Client: The target is a YggU family protein from the Parcubacteria group.

Target sequence: MYIKVEVLAGAKEESVEKTGCDSFVISVREKAEQNSANRRILELIRTEFGGRGVVVKIISGHHSPRKILSVEKPPPRRPAEEARKNPPEKRDLK

Starting nanobody sequence: QVQLQESGGGLVQAGGSLRLSCKASGINSSSADFTWYRQAPGKERELVALILAGGLAHTVDSVKGRFTISRDNVQNTVYLEMNNLKPEDTAVYYCNADDLIANPWYWGQGTQVTVSS

The predicted pose of the binder on its target:
């Protein structure tokens, strides 16, 4: 799926606001010309879409406040992999 | 000044076809990203299809296999070919462009598509 984001870089506070079914406004503390700003945007969008196994990529606007991202959810798990994935571990609920 | 003019909308019976056009001026279509959006009454505007400056084209799952986005850089025009139209495709369709330089998104005025059952 594809979403558009408008980035407010160098903001005092970090925020993620959904402005439509396919659009977001994101504020980050990092400056616009820093690789860390793009990395943080990808992390915030991954979290917004469920975190686990979600793949987020910038497909346009790498150096622009107006970006297009691809968001791919993980494929359904096979029953055999479900059995193997059941180790004792703590879950991250957020 | 960048301007986008949509055309090709209208009334069509379910199962029918339309081709929307987005004529661009003041922007070089070969170096811009274009997106088609639609908005049905009482709903949020939603992304339908996009075509990037590099030529990659994508459609959303709800219209995949029915809608095709393409670009003619000689005519400076982006098309949305809509086939097997359904009543749920009824909306105002908007063209959106980003020239990747000054970074404002440009919008057309929209064209109405109405699909009767």
């Amino acid at each position: 799926m594809y979403i558009k984001v408008e980035v407010l870089a160098g903001a005092k506070e970090e925020s993620v606001e959904k402005t439509g079914c396919d659009s977001f406004v994101i504020s980050v503390r990092e400056k616009a010309e820093q690789n860390s700003a793009n990395r943080r945007i990808l992390e915030l969008i991954r979290t917004e879409f469920g975190g686990r196994g979600v793949v987020v990529k910038i497909i346009s606007g790498h150096h622009s406040p107006r970006k297009i991202l691809s968001v791919e959810k993980p494929p359904p798990r096979r029953p055999a992999e479900e059995a193997r994935k059941n180790p004792p571990e703590k879950r991250d609920l957020k | 000044q960048v301007q986008l003019q949509e055309s090709g909308g209208g009334l069509v019976q379910a199962g029918g076809s339309l081709r929307l056009s987005c004529k661009a001026s003041g922007i070089n279509s070969s170096s811009a990203d274009f997106t088609w959006y639609r908005q049905a009454p009482g709903k949020e505007r939603e992304l339908v299809a996009l075509i990037l400056a590099g030529g990659l084209a994508h459609t959303v799952d709800s219209v995949k296999g029915r809608f095709t986005i393409s670009r003619d850089n000689v005519q400076n025009t982006v098309y949305l070919e809509m086939n097997n139209l359904k009543p749920e495709d009824t909306a105002v369709y908007y063209c959106n462009a980003d020239d990747l330089i000054a970074n404002p998104w440009y919008w057309g005025q929209g064209t109405q598509v109405t699909v009767s059952s």

Consultant: All structures and binding effects here are computed predictions, with no experimental measurements behind them.

Client: Numbering sequentially along each chain, the first variant changes the nanobody's Leu50 to Arg, Asn96 to Arg, Asn103 to Tyr and Trp105 to Tyr. What do the originals touch?

Consultant: Leu50 rests against target Tyr2, Asn96 hydrogen-bonds to target Lys4, the Asn103 backbone bonds to target Arg66, and Trp105 lies against both basic residues. The variant is predicted to bind more weakly, with no reliable placement. New arginines near a positive surface may be unwelcome.

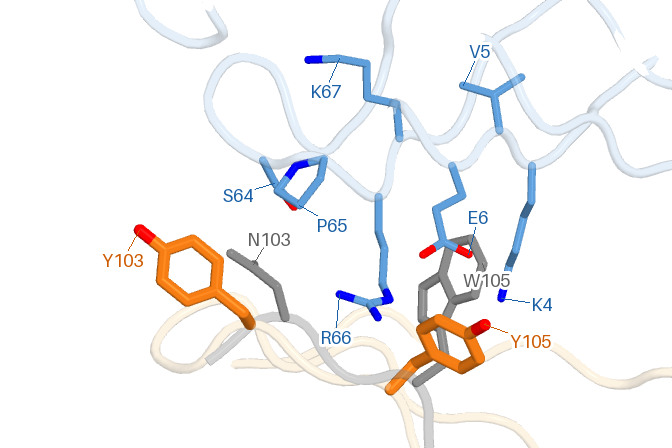
Trp105 to Tyr and Asn103 to Tyr on the earlier pose, with old side chains gray, new ones orange and target residues, including Lys4 and Arg66, blue. The close-ups each come from a single predicted structure, whose polar contacts are dashed; the discussion ignores those that don't recur across predictions.

Client: What about Ala53 to Glu in CDR2 with Ile101 to Lys in CDR3?

Consultant: Neither original has a consistent target contact. The prediction is essentially unchanged, so the starting design stays. Glu53 finds no steady partner, though the Lys101 backbone hydrogen-bonds to target Arg66.

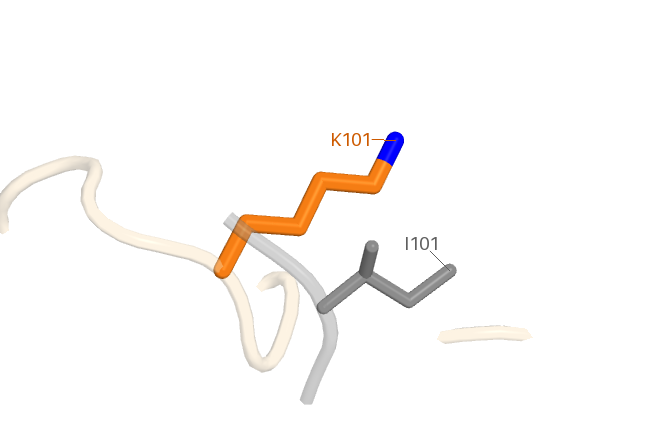
Ile101 to Lys, with no target residue close enough to draw.

Client: And Ile101 to Lys alone, replacing that same unengaged isoleucine?

Consultant: It comes out ahead in the prediction and becomes the best design so far. The bond to target Arg66 again uses the backbone, so lysine may help through loop shape. By comparison, Glu53 seems to cancel the gain in this setting.

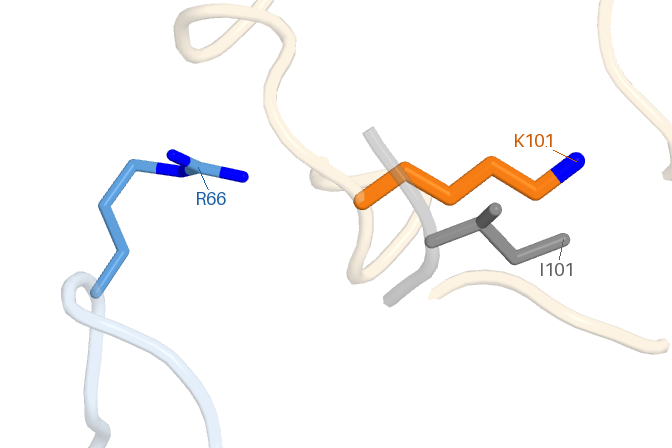
Ile101 to Lys beside target Arg66.

Client: Building on that, how do Asn96 to Leu and Ala102 to Gly fare?

Consultant: Asn96 hydrogen-bonds to target Lys4, while Ala102 grazes target Arg66. Predicted binding is much weaker, and the pose is uncertain. Leucine's side chain cannot make that bond, and glycine may loosen the loop; either could be responsible.

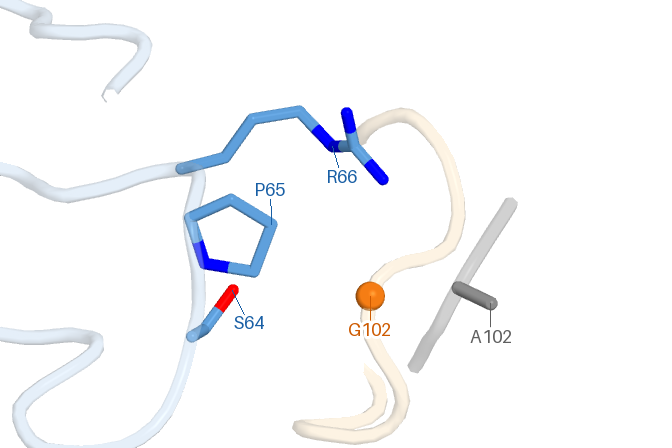
Ala102 to Gly near target Ser64, Pro65 and Arg66.

Client: What does Asp99 to His do?

Consultant: Asp99 has no lasting contact with the target. The variant falls behind in the prediction and has no dependable pose. The contacts do not explain why.

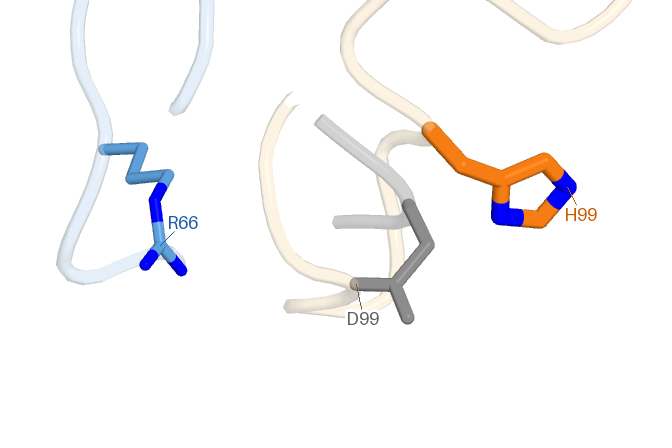
Asp99 to His with target Arg66.

Client: Next come Phe34 to Met, Ala102 to Leu, Asn103 to Arg and Trp105 to Glu.

Consultant: Phe34 has no steady target partner. The other three meet target Arg66, and Trp105 also covers target Lys4. This variant is predicted to bind far more weakly and cannot be placed reliably. Losing tryptophan's broad packing surface is one possible cause.

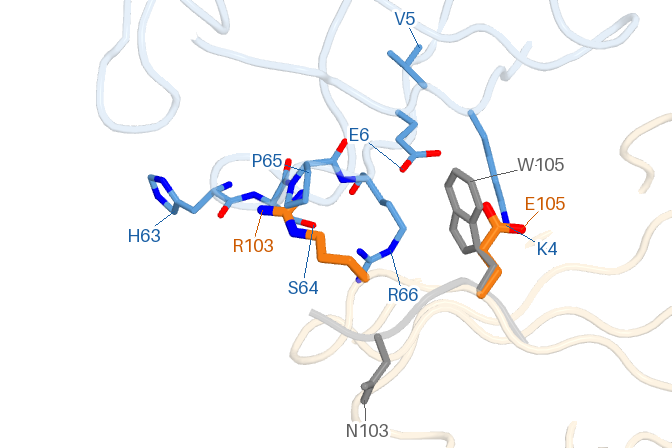
Trp105 to Glu and Asn103 to Arg on the earlier pose, near target Lys4, Glu6 and Arg66.

Client: Suppose the only mutation is Asp33 to Ala, in CDR1.

Consultant: Asp33 hydrogen-bonds to target Ser60 and sits against target Ile68. Alanine comes out far behind in the prediction, with no settled pose. Its methyl group cannot make that bond, which this design may depend on.

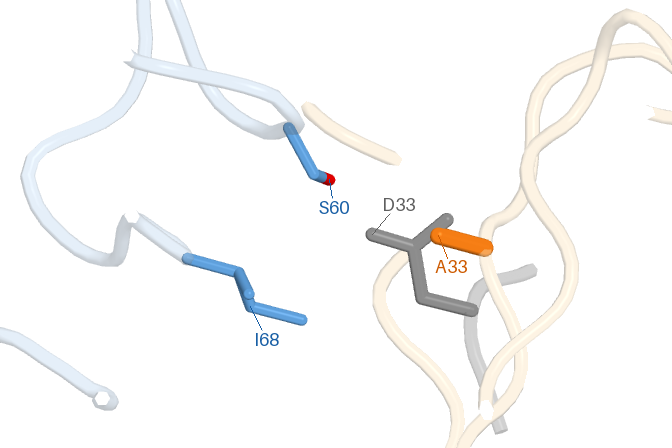
Asp33 to Ala beside target Ser60 and Ile68.

Client: How about Thr35 to Glu, Leu100 to Gln, Ala102 to Asp and Trp105 to Asp?

Consultant: Thr35 bonds to target Lys4, Leu100 and Ala102 brush target Ser60 and Arg66 respectively, and Trp105 spans target Lys4 and Arg66. Binding is predicted to be much weaker, without a trustworthy pose. Adding acids opposite basic residues apparently cannot replace the existing fit.

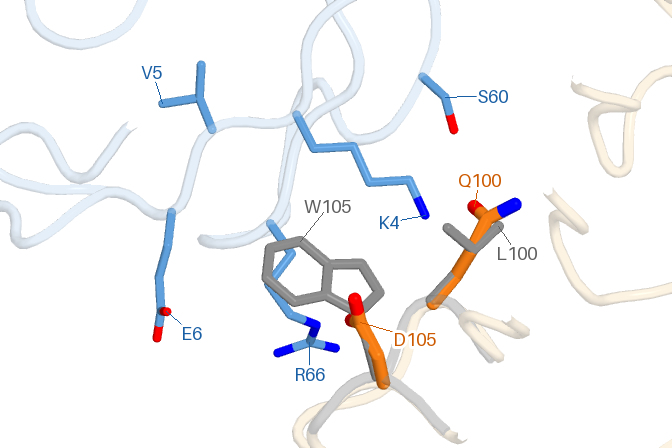
Trp105 to Asp and Leu100 to Gln on the earlier pose, near target Lys4, Ser60 and Arg66.

Client: And Asp33 to Glu, Lys101 to Leu, Asn103 to Gln and Pro104 to Ile?

Consultant: Asp33 holds target Ser60 and Ile68. The Lys101 and Asn103 backbones bond to target Arg66, which Pro104 skims. The prediction puts this far behind, leaving its contacts unresolved. The longer acid may misplace the serine bond, or CDR3 may change shape.

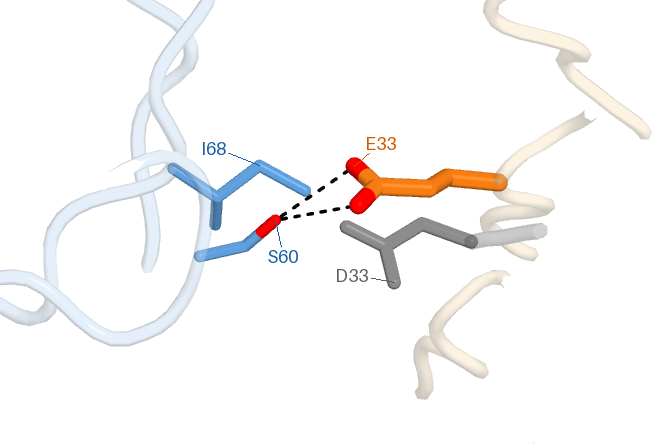
Asp33 to Glu with target Ser60 and Ile68.

Client: What happens with Asp33 to Trp, Lys101 to Gln, Ala102 to His and Asn103 to Tyr?

Consultant: These again replace the partner of target Ser60 and three residues at target Arg66. The variant is predicted to bind much more weakly, and no clear pose emerges. Three added rings could crowd the interface, but none is tested alone.

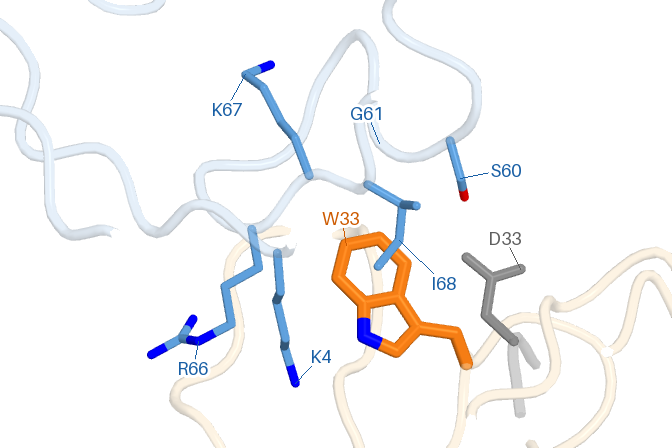
Asp33 to Trp among target residues including Ser60, Arg66 and Ile68.

Client: What about just Asn103 to Gln?

Consultant: Asn103 bonds to target Arg66 through its backbone. The variant comes out level in the prediction and is not kept. Glutamine preserves that bond, which plausibly depends little on the amide side chain's length.

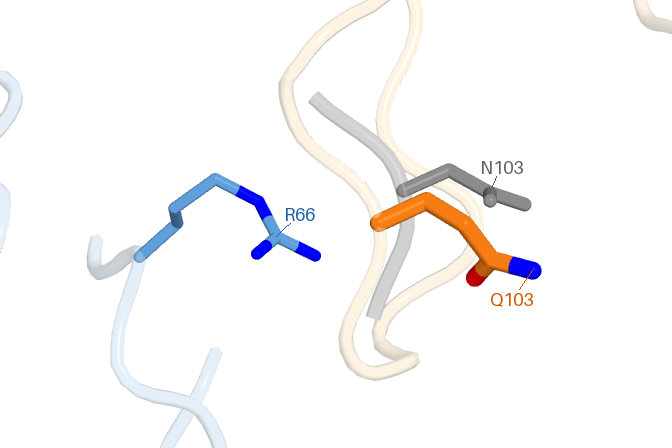
Asn103 to Gln beside target Arg66.

Client: Now take Ala32 to Tyr, Asp33 to Ala, Gly54 to Asn and Asn103 to Arg.

Consultant: Ala32 and Gly54 lack steady target contacts, while Asp33 bonds to target Ser60 and Asn103 to target Arg66. This combination is predicted to bind more tightly, and all four mutations carry forward.

Arg103 forms a salt bridge with target Glu6, despite lying near the positive target Arg66. Ala33 only grazes target Ile68, and Tyr32 and Asn54 stay unengaged. In the nanobody framework, Tyr37 gains hydrogen bonds to target Lys4 and Asp22, while Glu44 and Leu47 lose theirs to target Cys21 and Asp22. The new contacts may offset Ala33, which is costly alone. Arg103 also appears in an earlier losing variant, so context seems to matter.

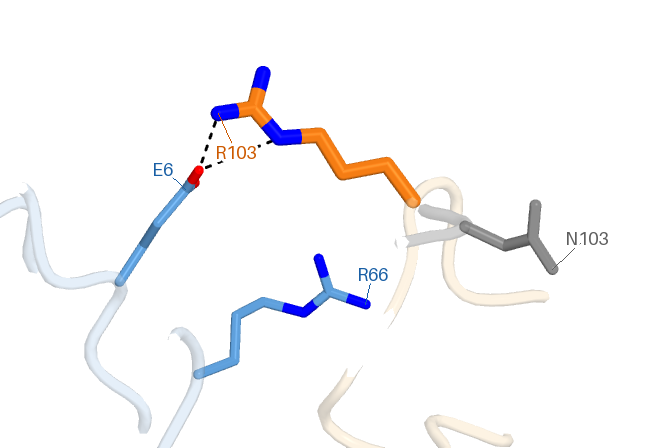
Asn103 to Arg near target Glu6 and Arg66, with the old binder laid onto the new pose.

Client: From there, what do Ala53 to Glu and Trp105 to Gln do?

Consultant: Ala53 still has no steady partner, and Trp105 now leans on target Arg66. The pair comes out ahead in the prediction and is kept. Gln105 hydrogen-bonds to target Lys4, and Glu53 lightly touches target Ser60. The nanobody's Glu44 and Leu47 regain their bonds, while its Thr35 and Tyr37 lose theirs. A neutral amide may suit the lysine's charged tip, though the credit cannot be assigned to either mutation.

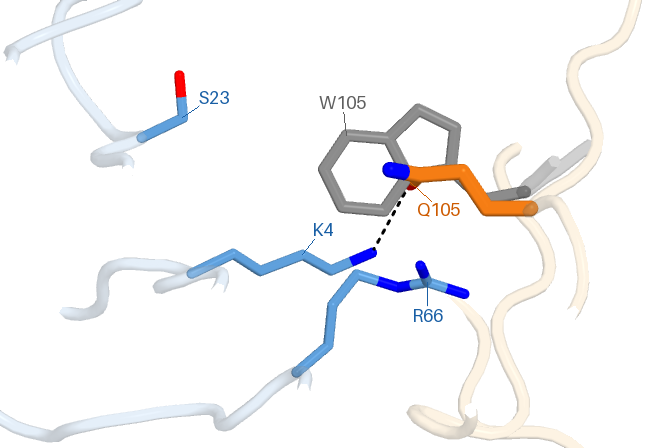
Trp105 to Gln with target Lys4, Ser23 and Arg66.

Client: How do Thr35 to Ser and Leu52 to Val compare?

Consultant: Thr35 now just brushes target Lys4, and Leu52 rests on target Ser60. The variant is predicted to bind more weakly than the best design so far. Val52 keeps its contact, but Ser35 has no steady one, and some framework contacts with target Cys21 and Asp22 disappear. The smaller side chains may fill the interface less well.

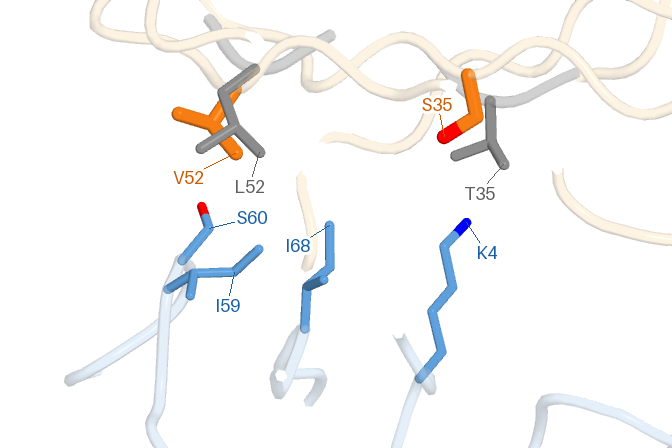
Leu52 to Val and Thr35 to Ser near target Lys4, Ile59, Ser60 and Ile68.

Client: And Lys101 to Pro with Gln105 to Glu?

Consultant: The Lys101 backbone bonds to target Arg66, and Gln105 bonds to target Lys4. This lands far behind in the prediction. The nanobody shifts and both bonds vanish, leaving Pro101 grazing target Val25 and Glu105 grazing target Gly20 and Cys21. Proline restricts the backbone and lacks an amide hydrogen, so it may distort CDR3, though the new acid could contribute.

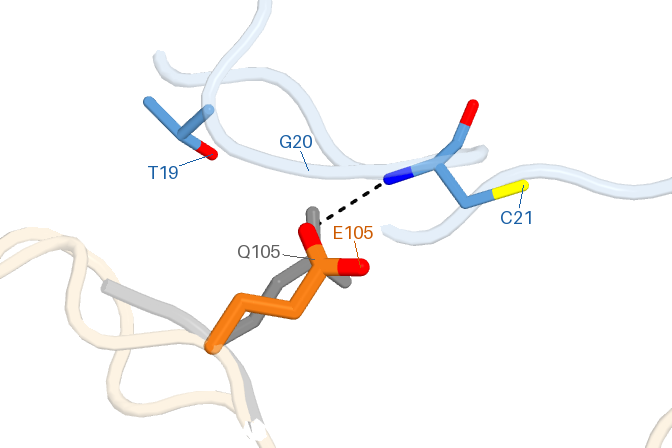
Gln105 to Glu near target Thr19, Gly20 and Cys21, with the old binder laid onto the new pose.

Client: What follows from Pro104 to Lys?

Consultant: Pro104 makes only glancing contact with target Arg66. The variant is predicted to bind more tightly and becomes the best design so far. Lys104 has no steady contact itself, but neighboring Arg103 picks up the salt bridge to target Glu6 again and bonds to the backbone of target Val7. Thr35 regains its bond to target Lys4, while Glu44 and Leu47 let go of target Cys21 and Asp22. Removing proline may let the loop settle more favorably.

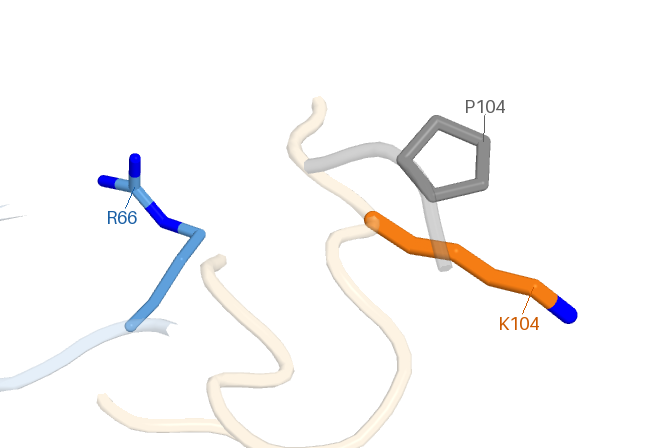
Pro104 to Lys with target Arg66.

Client: What about Asp99 to His together with Arg103 to Val?

Consultant: Asp99 has no consistent contact. Arg103 has those bonds to target Glu6 and Val7, and lies against target Pro65 and Arg66. The pair comes out ahead in the prediction and is kept.

Val103 gives up the bonds but still packs against target Pro65 and Arg66. The nanobody's Asp98 gains packing against that arginine, while His99 stays unengaged. Valine may help by removing a positive charge beside another. However, His99 is unfavorable alone in an earlier design, and its role here is not isolated.

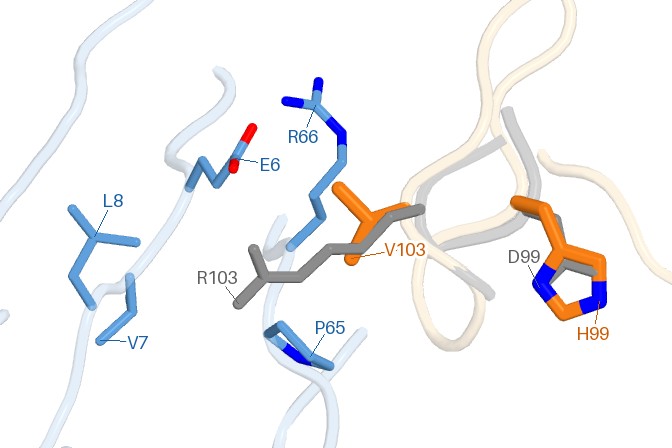
Arg103 to Val and Asp99 to His near target Glu6, Val7, Pro65 and Arg66.

Client: Which design is best overall?

Consultant: That last one, which is predicted to bind far more tightly than the start. It carries Tyr32, Ala33, Glu53, Asn54, His99, Lys101, Val103, Lys104 and Gln105.

Final sequence: QVQLQESGGGLVQAGGSLRLSCKASGINSSSYAFTWYRQAPGKERELVALILENGLAHTVDSVKGRFTISRDNVQNTVYLEMNNLKPEDTAVYYCNADHLKAVKQYWGQGTQVTVSS

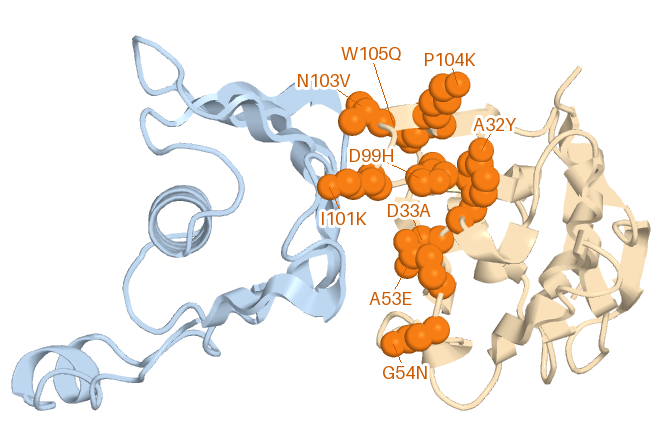
The final complex, with the target pale blue, the binder pale orange and side chains that differ from the start as orange spheres.

Client: So what does this target want from a binder?

Consultant: The predictions favor well-placed polar partners for target Lys4 and packing around target Arg66. In the confidently modelled final interface, the nanobody's Thr35, Tyr37 and Asn96 hydrogen-bond to that lysine, and its Asp98 forms salt bridges to both residues. Its Leu100, Val103 and Gln105 offer uncharged surfaces to the arginine, with Leu100 adding a backbone-to-backbone bond.

Alongside, the nanobody's Leu47, Leu50 and His58 give target Tyr2 hydrophobic and aromatic neighbors, and Tyr37 also bonds to target Asp22. Target Ser60 gets packing from Leu52 and a hydrogen bond from Glu53.

In the nanobody, the predictions also favor lysine at 101 and 104, probably for loop shape. They disfavor variants that replace Asn96, shrink 35 and 52 together, or put proline at 101 or an acid at 105, although all that evidence comes from combined mutations. Ala33 and His99 each fall behind alone and come out ahead only alongside other changes, so neither should be copied in isolation.